# Fitting a minibinder to 6-carboxy-5,6,7,8-tetrahydropterin synthase

How does a helical protein grip a surface made of histidines, charged side chains and exposed backbone, with little hydrocarbon to bury? Polar groups give up water when an interface closes, and need well-placed partners in return. This is the problem posed by a site on 6-carboxy-5,6,7,8-tetrahydropterin synthase from a Nitrospinota bacterium. All structures and outcomes here are computed predictions, not measurements.

Target sequence, possibly one domain of the protein: MGGYEIGAKSKFSAAHRLRGHRGACKELHGHNWTVEAVFGSAKLDKLGMVVDFHDVRSELEKLASMLDHKTLNNLPQLRGGNPTAERIAKFFFKGLEKSLGLKPTLVRVFETDDAWASYSE

Starting binder, 68 residues: QPPTADEIRRRRRRVRRGSRGDPELEDTLEAAEAVFRGSDGSPANLEQAMDWVRHLERKIREAEAARQ

Structure prediction before any mutation:
């Protein structure tokens, strides 16, 4: 019993601070973020695809541009808490689902090369 | 060609000056300053810093054009 997955990545540069953090993260600081979106299906469409990853990449880039070169704490799209990698992952997940009409398997957001958070449903 | 700390320092001064008095540019500059403070001078950090400088230079030019 097999399945297929496709993925796409995008990047953005943004600053954030984590209020209530006991360490350096309470001060405004920047990261080069990477976002990865994964879509899966047991079936392929008539072109042999899960979904066209050019469409996924395009929508991912549109969402990333909303965050790019911003202080994430000031963005209405992320209001209601600290702009953590977890909350950013959910933002991308919901945005992709809305724009593509298809639920991702997951969205993963890398704060650095070796630290990430993901969101799935 | 990789950016140098000296080039970044010169251009930072210009973008600080060009951002003065514009709240949106000043917000962007605050984030850029956080990136600058965190830079250790490595090639990757210099590239990140230069990316923010270029972004601010573009935004300043756009703001100046909109006023004309």
């Amino acid at each position: 019993m097999g399945g297929y997955e496709i993925g796409a990545k995008s990047k953005f540069s943004a600053a954030h601070r984590l209020r209530g953090h006991r360490g350096a993260c309470k001060e405004l600081h920047g990261h080069n973020w990477t976002v990865e979106a994964v879509f899966g299906s047991a079936k392929l469409d008539k072109l042999g695809m899960v979904v066209d990853f050019h469409d996924v990449r395009s929508e991912l880039e549109k969402l990333a541009s909303m965050l790019d070169h911003k202080t994430l704490n000031n963005l209405p799209q992320l209001r209601g808490g600290n702009p953590t990698a977890e909350r950013i992952a959910k933002f991308f997940f919901k945005g992709l689902e809305k724009s593509l009409g298809l639920k991702p398997t997951l969205v993963r957001v890398f704060e650095t090369d070796d630290a990430w958070a993901s969101y799935s449903e | 060609q990789p950016p140098t700390a000296d080039e970044i320092r010169r251009r930072r001064r210009r973008v600080r000056r060009g951002s003065r008095g514009d709240p949106e540019l000043e917000d962007t500059l605050e984030a850029a300053e956080a990136v600058f403070r965190g830079s250790d001078g490595s090639p990757a950090n210099l590239e990140q810093a230069m990316d923010w400088v270029r972004h601010l230079e573009r935004k300043i030019r756009e703001a100046e054009a909109a006023r004309q």

From the binder's helix 2, E30 forms a salt bridge with target R17 and joins A34 in packing against target L28. From helix 3, Q48 hydrogen-bonds to target N32, D51 hydrogen-bonds to target H69, and H55 rests on that same histidine. Binder W52 hydrogen-bonds to target S13 and lies against target S13, A14 and H69.

Edits always refer to the binder. Each trial is made on the working design, the best so far, and compared with it.

## Trial 1

Problem: How does A34->S/D51->N affect predicted binding?

Solution: It probably underperforms the working design. S34 keeps alanine's contact with target L28, but neutral N51 loses the hydrogen bond to target H69, and binder W52 loses its bond to target S13. A carboxylate may be the better partner for this histidine, though the paired edits share the result. Neither is kept.

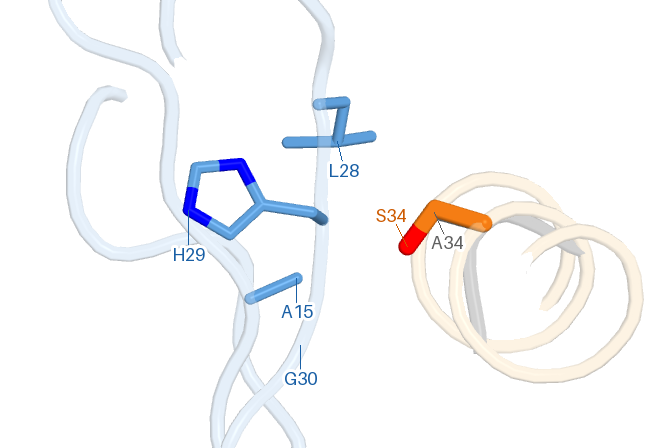
A34->S near target A15, L28, H29 and G30, with the old side chain gray, the new one orange and the target's residues blue. Only one of the repeated predictions is pictured each time, with dashes for its possible hydrogen bonds; some don't hold up in repeat predictions, and the text doesn't count them.

## Trial 2

Problem: Can E30->K/D51->H out-bind the working design?

Solution: No, it is predicted to fall short. K30 puts a positive charge where glutamate paired with target R17, and the salt bridge disappears. H51 only grazes target H69. Helix 2 gains contacts with target L28, H29 and G30, but these apparently cannot replace what the acids provide. Both edits are dropped.

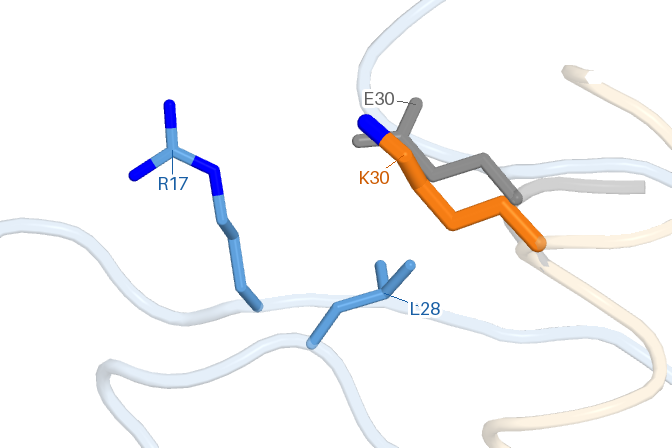
E30->K beside target R17 and L28.

## Trial 3

Problem: If we make D27->N/E30->A, do we lose affinity?

Solution: Yes, predicted affinity falls. Position 27 in helix 2 only brushes target T71, before and after. A30 has no charge to offer target R17 and little reach toward target L28, which is the likelier cost. New contacts from binder A34 and R37 do not compensate, and the working design stays.

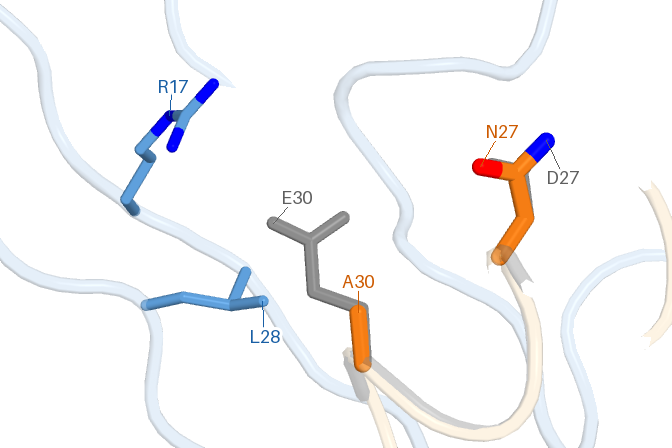
E30->A and D27->N, with target R17 and L28.

## Trial 4

Problem: What is the expected effect of A31->E/R37->M?

Solution: It probably underperforms by a wide margin, and no reliable bound arrangement emerges. In the working design, A31 sits close to target A15, L28 and T71, while R37 skims target L28. A larger, charged residue at 31 may not fit, but there are no dependable new contacts to confirm this. The pair is discarded.

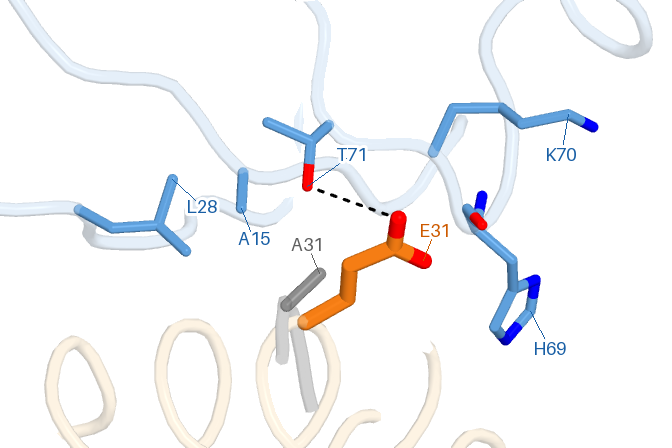
A31->E among target A15, L28, H69, K70 and T71.

## Trial 5

Problem: Can E30->Q/D51->E bind more tightly than the working design?

Solution: No, it falls short in the prediction. Q30 keeps glutamate's shape without its charge and loses the salt bridge to target R17. E51 keeps aspartate's charge with extra length, yet loses the hydrogen bond to target H69. Binder W52 also releases target S13. Both charge and reach seem to matter, and neither edit stays.

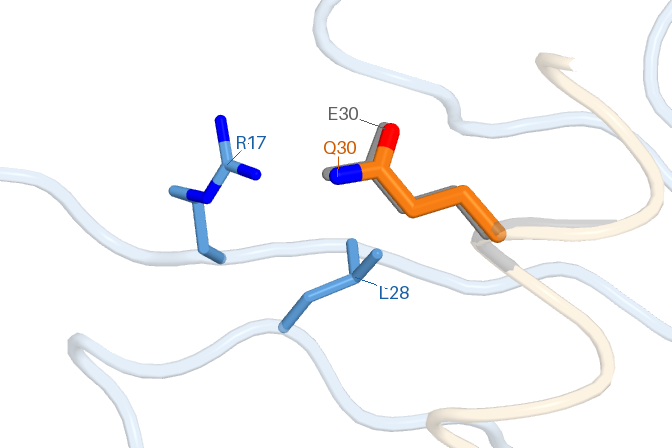
E30->Q next to target R17 and L28.

## Trial 6

Problem: Does G38->R/Q48->M cost us affinity?

Solution: No, we are predicted to gain it. G38 in helix 2 has no lasting target contact, whereas R38 reaches target H29. M48 gives up glutamine's hydrogen bond to target N32 but packs against both H31 and N32. Long, flexible side chains plausibly cover more of this strand. Both edits enter the working design, with the credit shared.

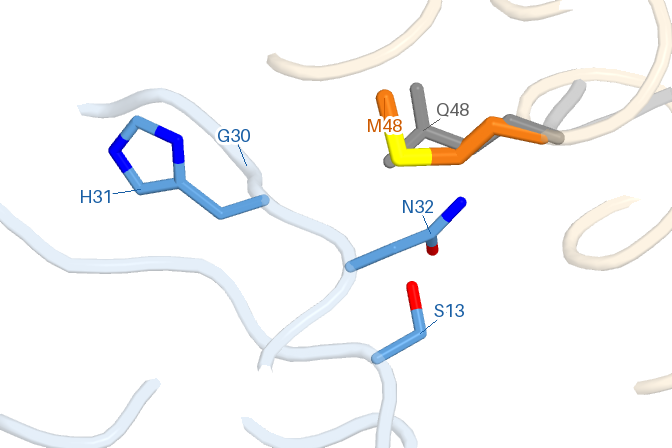
Q48->M facing target S13, G30, H31 and N32.

## Trial 7

Problem: How does R16->A/D27->E change predicted binding?

Solution: It probably outperforms the working design. Position 16 in helix 1 stays clear of the target. D27 only brushes target T71, while the longer binder E27 hydrogen-bonds to target N74 and packs against it. The added reach is the visible explanation, although A16 may also contribute. Both edits are carried forward.

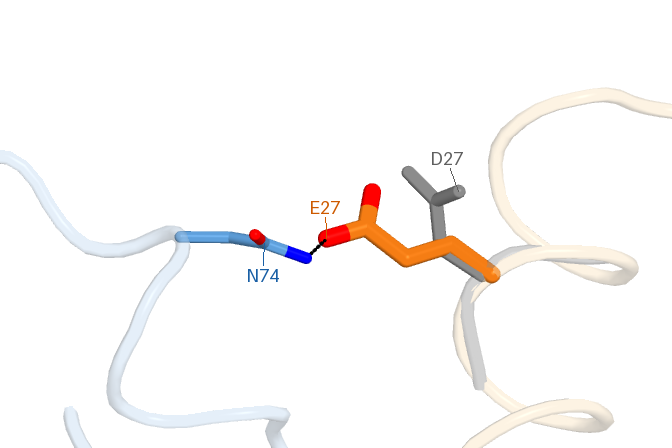
D27->E beside target N74.

## Trial 8

Problem: Can M48->Q/D51->R out-bind the working design?

Solution: No, it is predicted to fall far short. Q48 lies against target S13 and N32 but loses methionine's contact with H31. R51 replaces a short acid with a long base and forfeits the hydrogen bond to target H69. Binder W52 slips off target A14. New backbone hydrogen bonds from helix 2 apparently cannot offset these losses, so both edits are dropped.

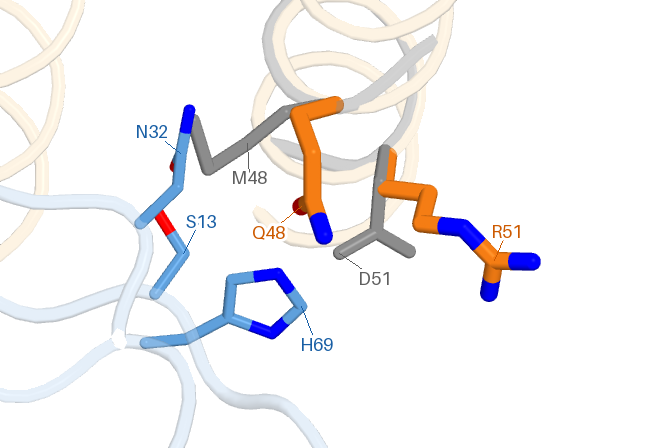
M48->Q and D51->R with target S13, N32 and H69, the old binder overlaid on the new pose.

## Trial 9

Problem: If we make M48->S/W52->I, do we lose affinity?

Solution: Yes, predicted affinity falls steeply, and the binder finds no convincing placement. Serine probably cannot cover target H31 and N32 as methionine does. Isoleucine lacks both tryptophan's broad ring and the NH that can bond to target S13. The working design keeps M48 and W52.

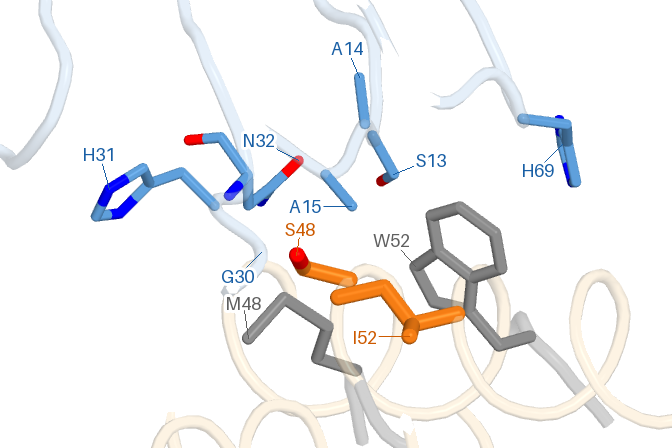
M48->S and W52->I near target S13, A14, H31, N32 and H69.

## Trial 10

Problem: What is the expected effect of R12->L/R67->A?

Solution: It probably outperforms the working design. Neither position 12 in helix 1 nor 67 in helix 3 holds a target contact, before or after. Binder W52 gains packing against target K70, but the contacts do not explain how these edits help. An effect on the binder's fold or overall charge is possible. Both are kept.

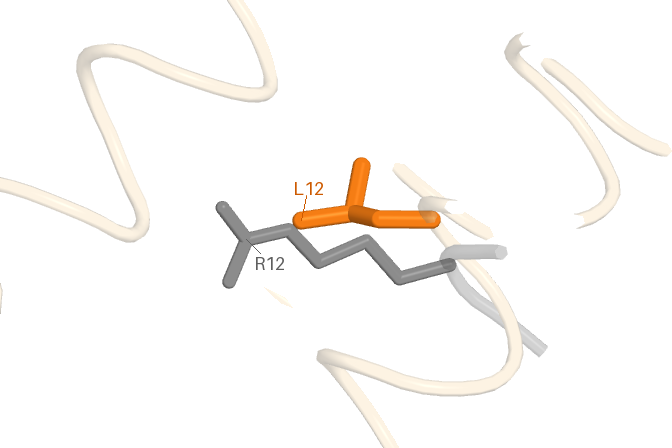
R12->L, with no target residue near enough to be drawn.

## Trial 11

Problem: Can R38->Y/M48->L bind more tightly than the working design?

Solution: No, it is expected to fall short. In the current model, R38 hydrogen-bonds to the backbone of target A24 and E27, and M48 spans target G30, H31 and N32. Y38 preserves arginine's packing on target A24 and H29 but not its hydrogen bonds. Branched L48 retains only target H31, suggesting that hydrophobicity alone is insufficient. Neither edit is kept.

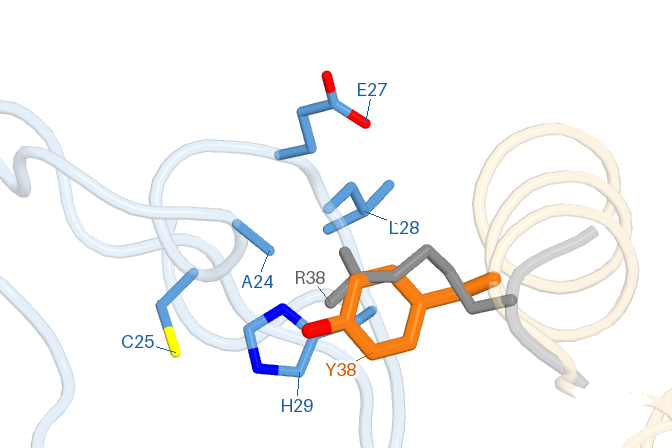
R38->Y near target A24, E27, L28 and H29.

## Trial 12

Problem: Does R38->N/M48->Y cost us affinity?

Solution: Yes, predicted affinity falls sharply. The shorter N38 bonds to the backbone of target L28 and abandons arginine's contacts. Y48 covers target S13, G30, H31 and N32 and bonds to the H31 backbone, yet binder W52 loses its bond to target S13. A well-connected new residue may not repay losses around it. The pair is discarded.

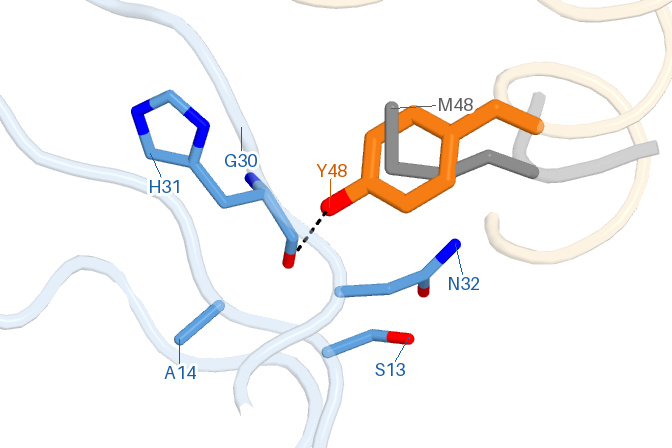
M48->Y against target S13, A14, G30, H31 and N32.

## Trial 13

Problem: How does A31->V/R38->Y affect predicted binding?

Solution: It probably underperforms badly. V31 packs against target A15, but Y38 has no lasting target contact. Binder E27 loses its packing on target N74, and W52 its bond to target S13. Since Y38 does reach the target in trial 11, valine's extra bulk may be displacing helix 2. The working design stays.

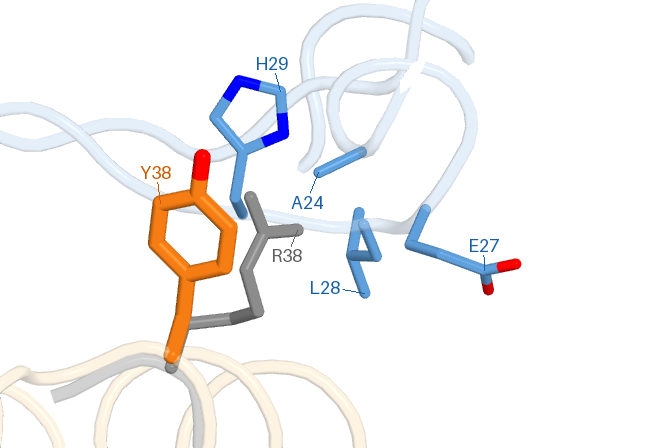
R38->Y with target A24, E27, L28 and H29.

## Trial 14

Problem: Can D51->H/W52->K out-bind the working design?

Solution: No, it is predicted to fall far short, with no trustworthy bound model. The edits remove the carboxylate that bonds to target H69 and the ring that spans target S13, A14, H69 and K70. Lysine is a narrow substitute for that ring, and its charge may be unwelcome near target K70. Both edits are dropped.

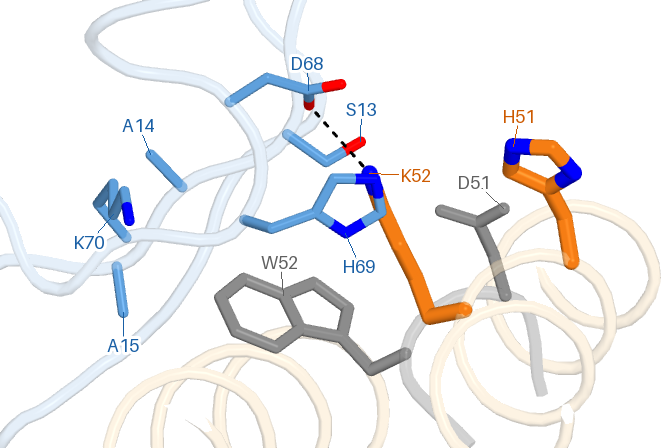
W52->K and D51->H near target S13, A14, H69 and K70.

## Trial 15

Problem: If we make E30->D/M48->D, do we lose affinity?

Solution: Yes, predicted affinity falls a long way. D30 keeps the charge but seems too short to bridge to target R17 or pack on L28. D48 hydrogen-bonds to target N32 at the expense of methionine's packing. Binder R38 and W52 also lose part of their hold. Neither edit is kept.

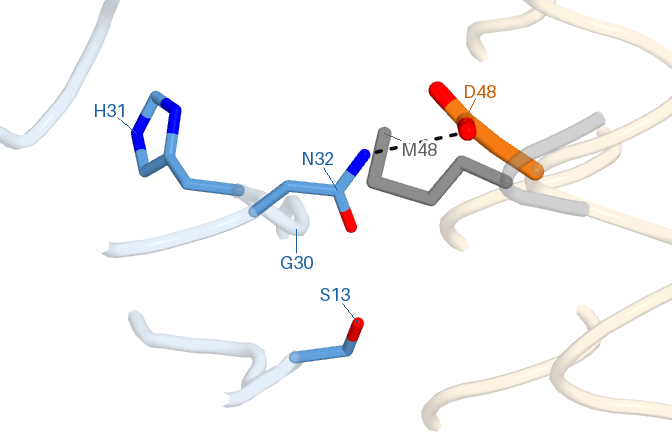
M48->D facing target S13, G30, H31 and N32.

## Trial 16

Problem: What is the expected effect of A31->F/D51->M?

Solution: It probably underperforms by a wide margin, and the bound arrangement is uncertain. Phenylalanine may crowd the space beside target A15, L28 and T71, consistent with the other enlargements at 31. Methionine cannot reproduce aspartate's hydrogen bond to target H69. Either could be responsible, and both are dropped.

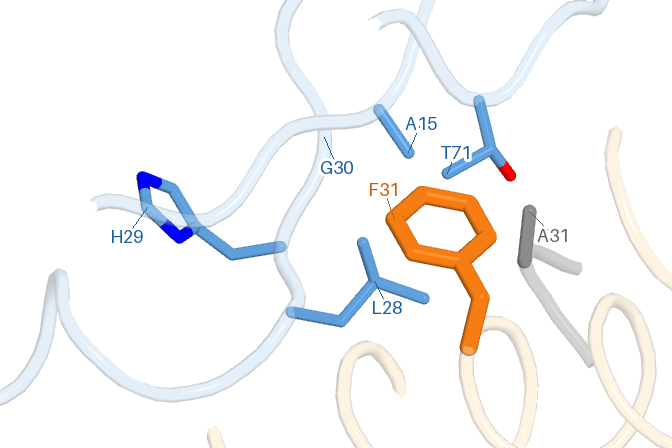
A31->F among target A15, L28, H29, G30 and T71.

## Trial 17

Problem: Can E27->N/M48->Q bind more tightly than the working design?

Solution: No, it falls far short in the prediction. N27 leaves target N74 to pack on K70 and T71 and hydrogen-bond with T71, while binder T28 picks up target H69. However, Q48 only skims target H31 and N32, binder R38 loses its packing on target A24, and W52 its bond to target S13. The binder appears to shift into a poorer fit, so the working design stays.

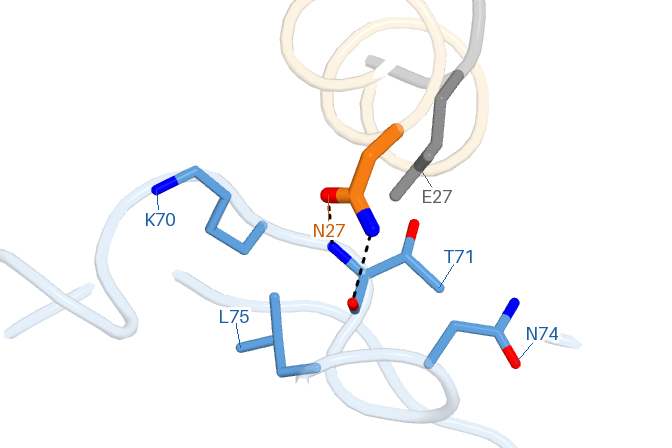
E27->N near target K70, T71, N74 and L75.

## Trial 18

Problem: Does E27->R/M48->I cost us affinity?

Solution: Yes, predicted affinity falls steeply. R27 loses glutamate's hydrogen bond to target N74, and I48 packs only on target N32, perhaps because its branched chain has less reach. Binder E30 also releases target R17 and L28, and W52 loses its bond to target S13. The pair is discarded.

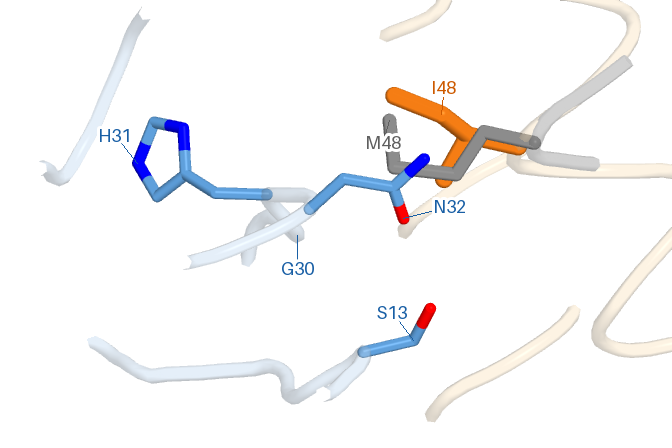
M48->I beside target S13, G30, H31 and N32.

## Trial 19

Problem: How does R38->G/W52->F change predicted binding?

Solution: It probably underperforms badly. G38 gives up all of arginine's contacts. F52 still lies against target S13, A14 and H69, but misses K70 and has no NH to donate to S13. Binder E30 trades its salt bridge with target R17 for a hydrogen bond to N74. An aromatic ring alone may not suffice, though losing R38 clouds that inference. Neither edit is kept.

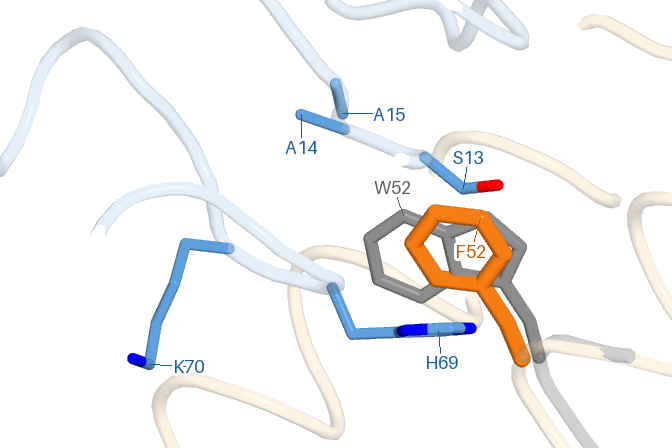
W52->F near target S13, A14, A15, H69 and K70.

## The best design

The working design from trial 10 is the best overall. It carries R12->L/R16->A/D27->E/G38->R/Q48->M/R67->A, is predicted to bind far better than the starting design, and has a confidently modelled interface.

Final sequence: QPPTADEIRRRLRRVARGSRGDPELEETLEAAEAVFRRSDGSPANLEMAMDWVRHLERKIREAEAAAQ

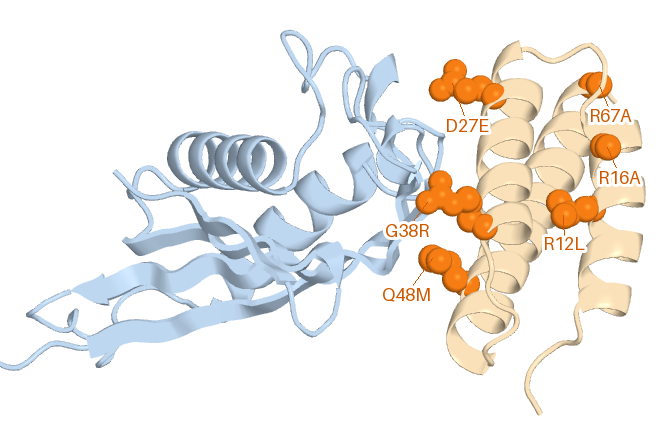
The final complex, with the target pale blue, the binder pale orange and side chains that differ from the start as orange spheres.

## What this target wants

On binder helix 2, the predictions favor long polar side chains: E27 to reach target N74, E30 to pair with target R17 and pack on L28, and R38 to bond to the backbone of target A24 and E27 while resting on H29. Between them, they favor small residues, with A31 close to the target and A34 against target L28.

On helix 3, they favor flexible, unbranched M48 across target G30, H31 and N32, and the short acid D51 at target H69, with binder H55 packing alongside. W52 supplies a hydrogen bond to target S13 and a broad ring against target S13, A14, H69 and K70.

Because every trial pairs two edits, these single-position preferences are inferences. The predictions argue against enlarging position 31, changing the charge or length of the acids at 30 and 51, and replacing binder E27, R38, M48 or W52. Above all, they disfavor gaining a new contact at the cost of established ones, such as the bond from binder W52 to target S13.